User: The target is free methionine-R-sulfoxide reductase.

Target sequence: MFELSDTLSRLTKPELYRHLAESLTVLVASERDPIANSANAAALLFHSLSDINWAGVYFLRGGLQQDGELVLGPFQGKPACVRIALDRGVCGAAASRRETLVVPDVHAFPGHIACDSASNSEIVVPLIHEGRLIGVLDIDSPRLGRFDQEDAAGLERLGAILLAASNLDALR

Starting minibinder: RDTRPVTEADFREGRRLYEEARDLARELGAPQGDINLALALYQAGVRKAEGNPEAFHLMKRAFRLRIMARRQ

The predicted pose of the binder on its target:
């Protein structure tokens, strides 16, 4: 069986996420472009986390809850849904609830949007900076139950680093 | 935390750590995406060394951890 992804598998999750936080800090250092920083964050996650098949960001467009939607930002993986309504899918739910959703089985999630039929579990982290919802960080896995609260804590930390480094006024 | 100005010895150490991490990843069959990421990390740390020495020293720390994790 081929494991293409993670030669860092000997690290515990807390050790791995500390390494990723340090790495992201270097990658985004003195870079203010949120697209560039999001692209490098997605690449870091995609090439560092085991057993995932997608990592990326959706940005909130429109601003108001009824008129807003999530629009595909930088990512790694197969082509994905371009636009997600705030009342749809795990991404929409995480954004509208403003909470990280750890979904052990996407097929059991009400309103799930099947953008990639190979995905079986998902974690979505809302990207919130100074009370403003910027978007979501979304990671999919072909395994059931891939993500847990250590992933949630680590990804929330990485999201904060990404947002703090970036000029968010460049996003709408 | 480490905001010391980056010296020539630090640049040599940073390059050595990057090359060791890269070569070890290749020996272990790491995918090309991982090897490309290590190069990106190195380039980011070097490019910002004068204006952001803390990022350069974090880069060195990141490579030490990758080496340690892979060698056991």

All structures and binding outcomes here are computed, not measured.

Would swapping P to R at position 31 hurt the binder's grip on the target?

Reply: Yes, it is predicted to weaken binding. P31 sits in a binder loop and grazes target S5, while the arginine variant has no reliable bound structure. Proline restricts the backbone, so it may help shape this loop. The starting design remains the parent sequence, on which the next swap is made.

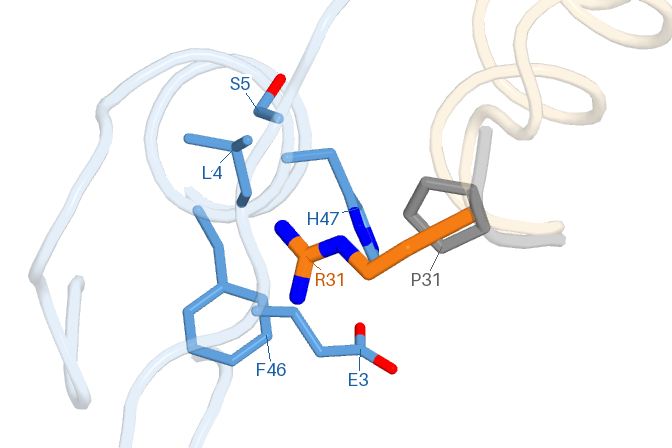
P to R at position 31, with the old side chain gray, the new one orange, and target residues including E3, S5 and H47 blue. Dashes in these pictures mark polar contacts in a single prediction; the description keeps to bonds found in a majority of the models.

User: Briefly: M to Y at position 59, and binding?

Reply: Predicted binding falls sharply. M59, on the binder's third helix, rests against target V26, and with tyrosine the binder cannot be placed confidently. A rigid ring may not fit where flexible methionine does.

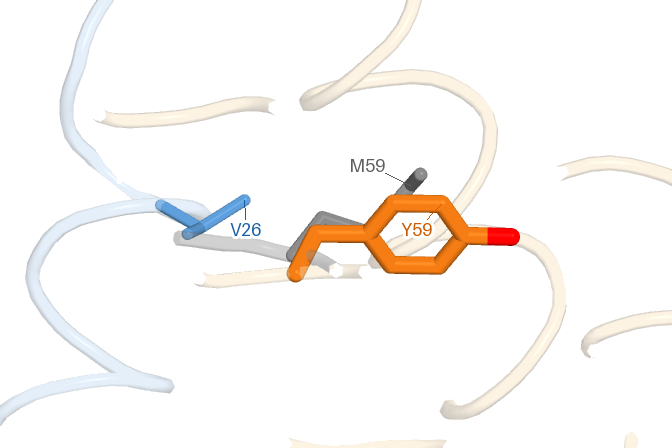
M to Y at position 59, beside target V26.

User: How does M to F at position 59, with L to G at position 65, compare with the parent sequence?

Reply: It is predicted to fare far worse. In the parent sequence, M59 meets target V26 and L65 meets target L11 and H19; the variant's contacts are uncertain. Another ring at 59 may fit poorly, and glycine can loosen a helix, but this round cannot separate the two.

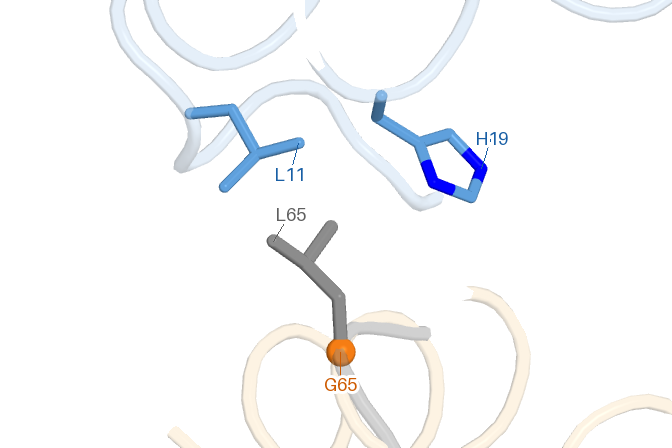
L to G at position 65, overlaid on the parent's pose near target L11 and H19.

User: Any binding penalty from G to A at position 33 plus A to H at position 62?

Reply: Yes, a large predicted penalty. Binder G33 brushes target H47, and binder A62 brushes target H19 and S23. No dependable pose emerges once both are enlarged, so crowding at either site is possible.

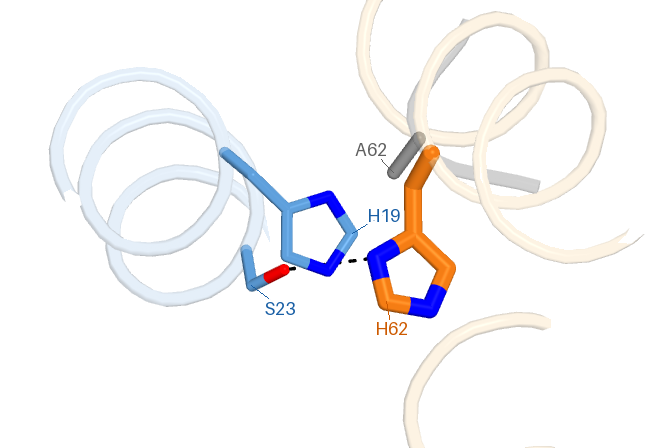
A to H at position 62, near target H19 and S23.

User: Does K to I at position 48, with R to H at position 66, weaken or strengthen binding?

Reply: It weakens predicted binding. Binder K48 lies against target A29 and S30, hydrogen-bonding to the former's backbone, while binder R66 leans on target H19. The variant's placement is unclear. Either shorter side chain might fail to reach its partners.

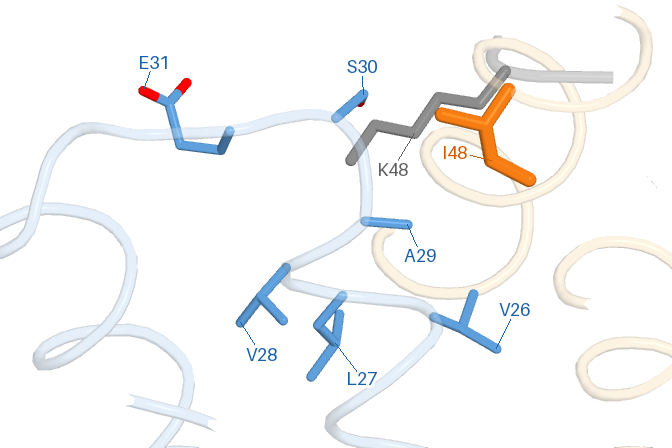
K to I at position 48, alongside target V26 through E31.

User: Would L to F at position 58 hurt the binder's grip?

Reply: Yes, severely, by prediction. L58, on the third helix, fits against target E22 and T25, whereas phenylalanine yields no convincing complex. Both side chains are hydrophobic, which suggests that size or shape matters here.

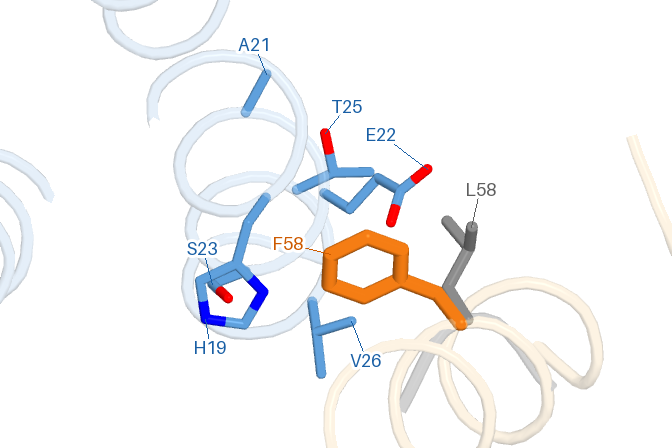
L to F at position 58, overlaid on the parent's pose near target E22, T25 and V26.

User: Briefly: A to L at position 69, and binding?

Reply: Predicted binding improves greatly. On the third helix, A69 reaches only target L11. Leucine keeps that contact, adds target T7 and makes a backbone hydrogen bond to target R10. It probably fills space that alanine leaves empty.

Elsewhere, binder L28 and P31 now meet target F2 and E3, respectively, and binder D34 hydrogen-bonds to the backbone of target L4. Binder R61 escapes the like charge of target R18 but loses its packing against target E22, and binder Q72 leaves target R10. This variant becomes the parent sequence.

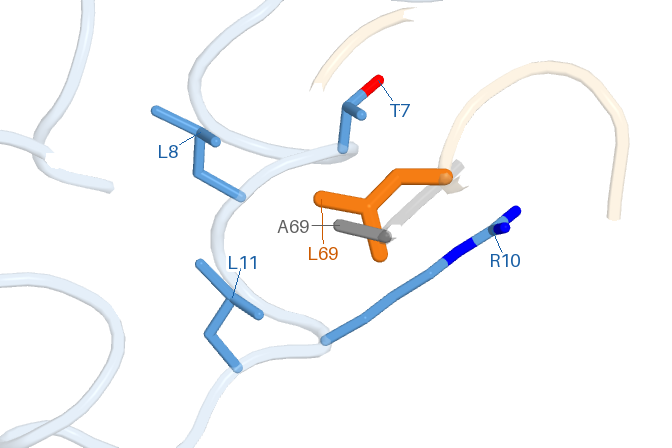
A to L at position 69, among target T7, L8, R10 and L11.

User: How does L to R at position 58 fare against this parent sequence?

Reply: Far worse in the predictions. Leucine's contacts with target E22 and T25 give way to an uncertain pose. Although arginine could in principle pair with that glutamate, both replacements tried here suggest that leucine's compact, nonpolar shape suits the site better.

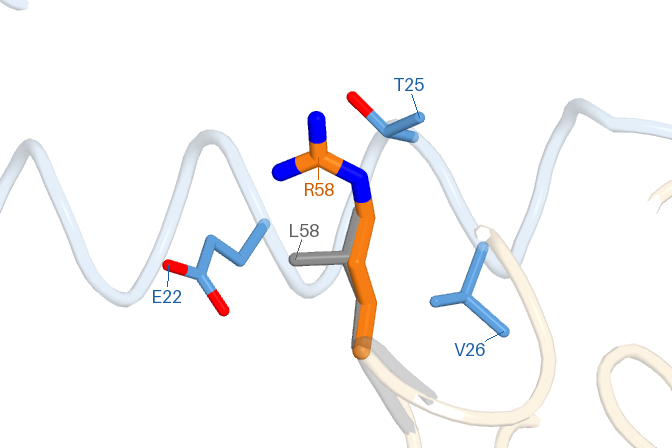
L to R at position 58, near target E22, T25 and V26.

User: Any binding penalty from L to A at position 28?

Reply: Yes, a penalty is predicted. L28, on the first helix, presses against target F2, which alanine hardly reaches. Binder R70 also loses contact with target T7. Covering less of the phenylalanine ring plausibly explains the cost.

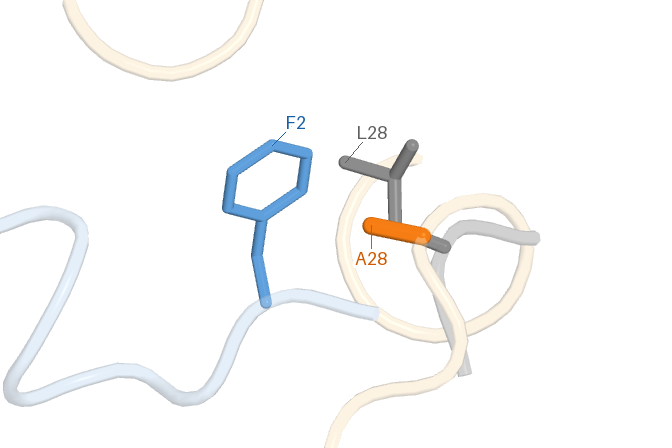
L to A at position 28, beside target F2.

User: Does A to F at position 44 weaken or strengthen binding?

Reply: It greatly weakens modelled binding. A44, on the second helix, nestles against target V26 and L27, and the variant finds no trustworthy pose. Where a methyl group already touches the target, a ring probably has no room.

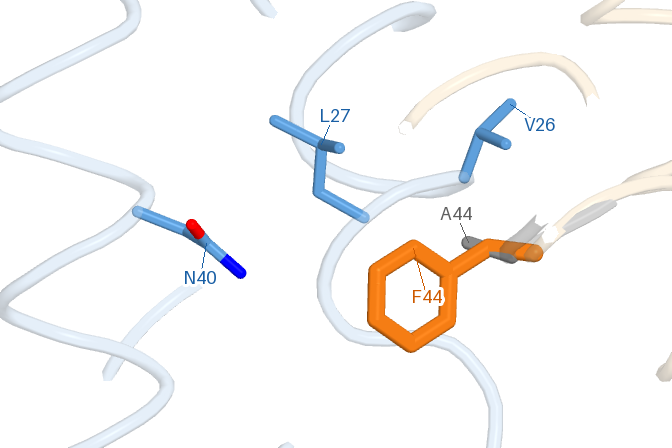
A to F at position 44, near target V26, L27 and N40.

User: Would R to L at position 70 hurt the binder's grip?

Reply: No, it is expected to improve it. R70, late in the third helix, contacts target T7 and hydrogen-bonds to the backbone of target F2. Leucine only skims T7, and binder K48 eases away from target S30, so the contacts do not explain the gain. The swap joins the parent sequence.

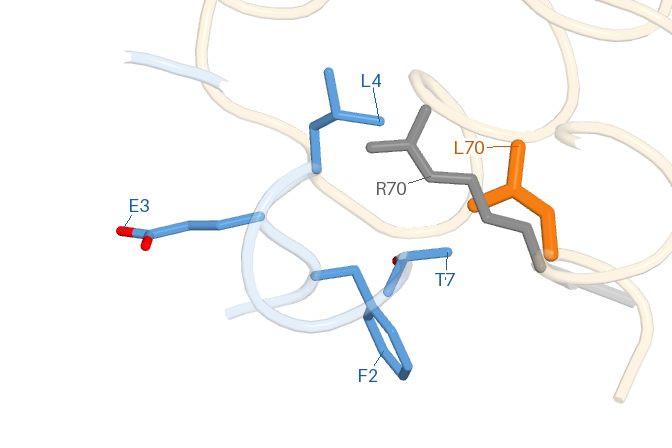
R to L at position 70, near target F2, E3, L4 and T7.

User: Briefly: K to A at position 48 plus A to V at position 62, and binding?

Reply: The pair improves predicted binding. By now K48 only grazes target S30, and alanine stays similarly marginal beside target A29 and S30. At 62, alanine's faint contact with target H19 and S23 becomes valine's firmer contact with H19 and E22.

Binder P31 gains target M1, binder L58 gains target V26, and binder R66 hydrogen-bonds to target H19, although binder L65 loses target L11. Valine may fill a small gap, but neither swap is tested alone. Both are carried forward.

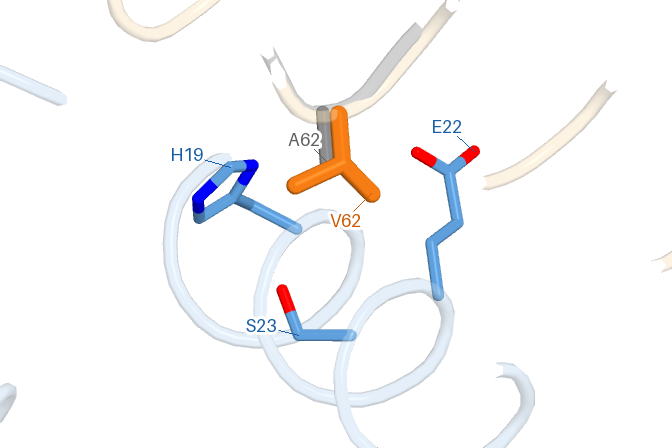
A to V at position 62, near target H19, E22 and S23.

User: How does L to T at position 65 compare with the parent sequence?

Reply: It is predicted to fare about equally. Both side chains rest on target H19, so smaller, more polar threonine seems sufficient for that contact. The parent sequence keeps leucine.

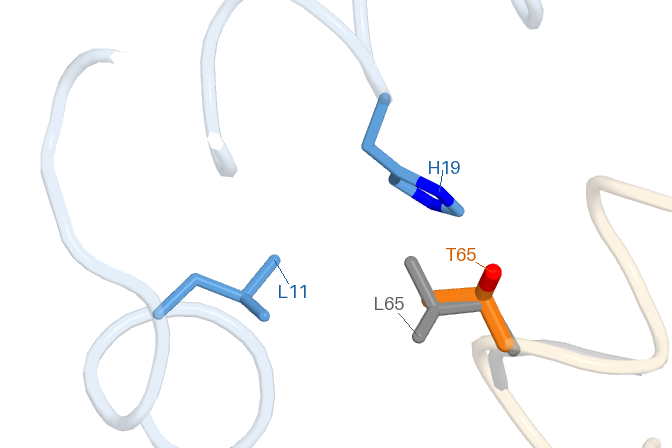
L to T at position 65, near target L11 and H19.

User: Any binding penalty from R to K at position 61?

Reply: None predicted, and no bonus either. Each lies against target E22 and forms a salt bridge with it, suggesting that either positive side chain serves. Arginine stays.

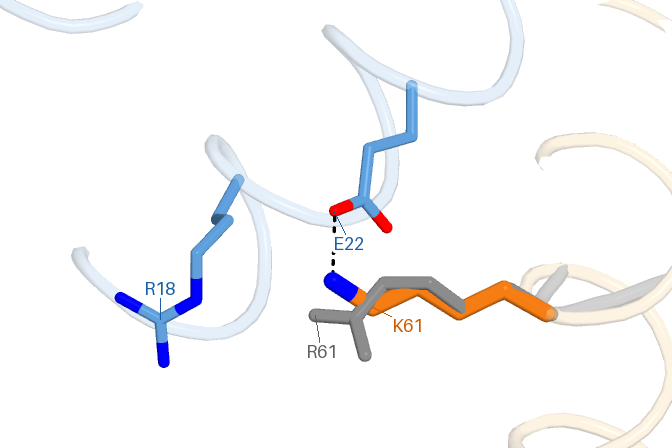
R to K at position 61, near target R18 and E22.

User: Does R to S at position 1 weaken or strengthen binding?

Reply: Neither; computed binding is about steady. This end of the binder makes no lasting target contact with either residue, and the swap is not kept.

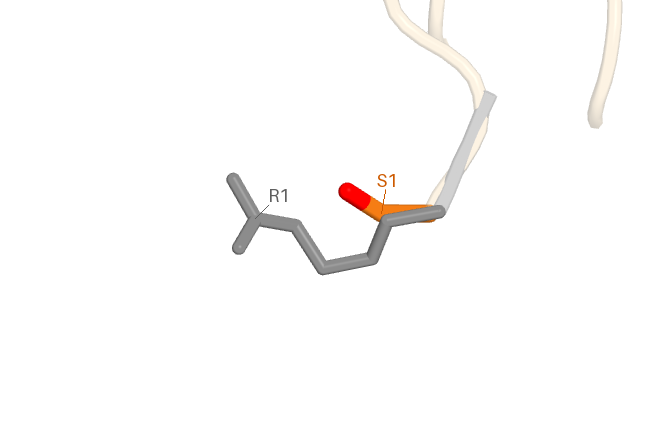
R to S at position 1, with no target residue close enough to draw.

User: Would V to M at position 62 hurt the binder's grip?

Reply: Yes, weaker binding is predicted. Valine contacts target H19 and E22, while methionine contacts H19 and S23. Binder L41 and L58 both lose target V26, so the longer side chain may push the neighboring surfaces apart. Valine stays.

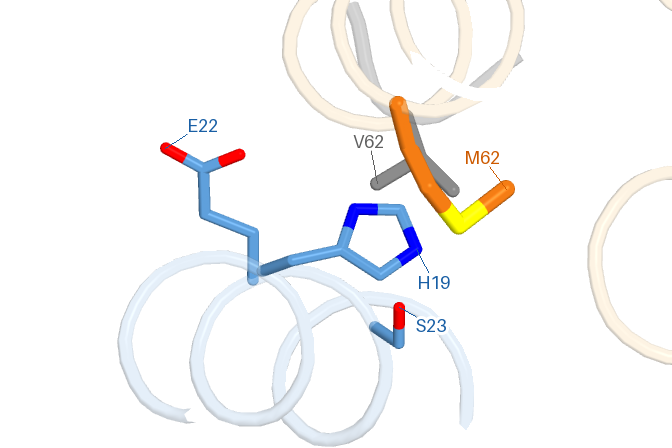
V to M at position 62, near target H19, E22 and S23.

User: Briefly: A to I at position 55, and binding?

Reply: Essentially no predicted effect. On the third helix, alanine scarcely reaches target V26 and A29, while isoleucine settles against both. The added contact brings no clear benefit, and the parent sequence is unchanged.

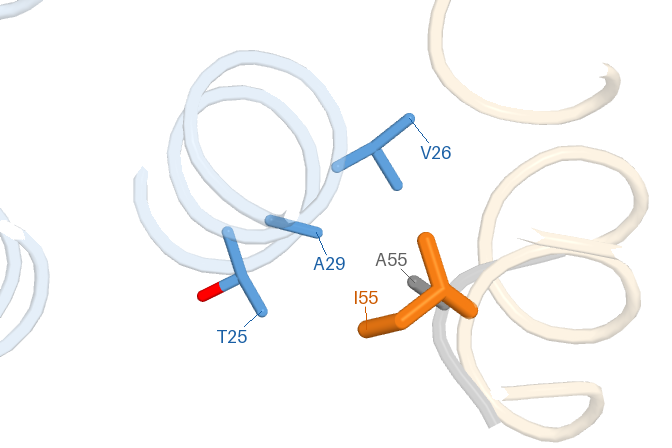
A to I at position 55, near target T25, V26 and A29.

User: Which design ranks best overall?

Reply: The one combining K to A at position 48, A to V at position 62, A to L at position 69 and R to L at position 70. It is predicted to bind far better than the start, with a confidently modelled interface.

Its sequence: RDTRPVTEADFREGRRLYEEARDLARELGAPQGDINLALALYQAGVRAAEGNPEAFHLMKRVFRLRIMLLRQ

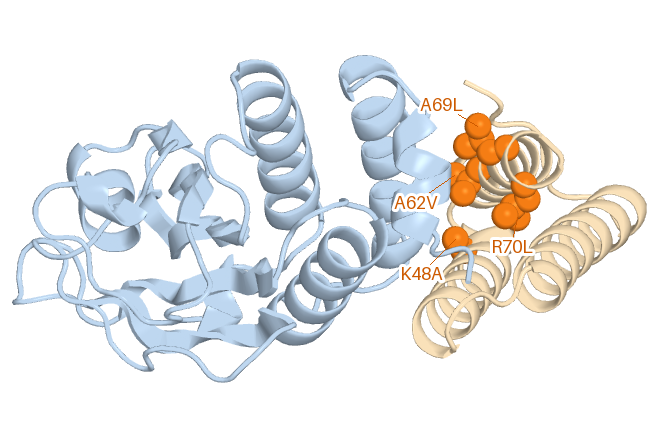
The final complex, with the target pale blue, the binder pale orange, and side chains that differ from the start as orange spheres.

User: What does this target want from a binder?

Reply: The predictions favor nonpolar side chains sized to their sites. Near the target's N-terminus, that means leucine at binder position 69 against target T7 and L11, at 28 against target F2, and at 70 beside target T7. Around target V26, they favor small A44, flexible M59 and compact L58 on the binder, alongside its unvaried L41. At 62, facing target H19 and E22, valine ranks above methionine.

Polar contacts accompany this packing: arginine or lysine at 61 pairs with target E22, while binder D34 and R66 hydrogen-bond to the target's L4 backbone and H19, respectively. Binder positions 1, 55 and 65 tolerate some change.

The predictions disfavor aromatic rings at 44, 58 and 59, arginine at 31 or 58, and trimming the leucine at 28 to alanine.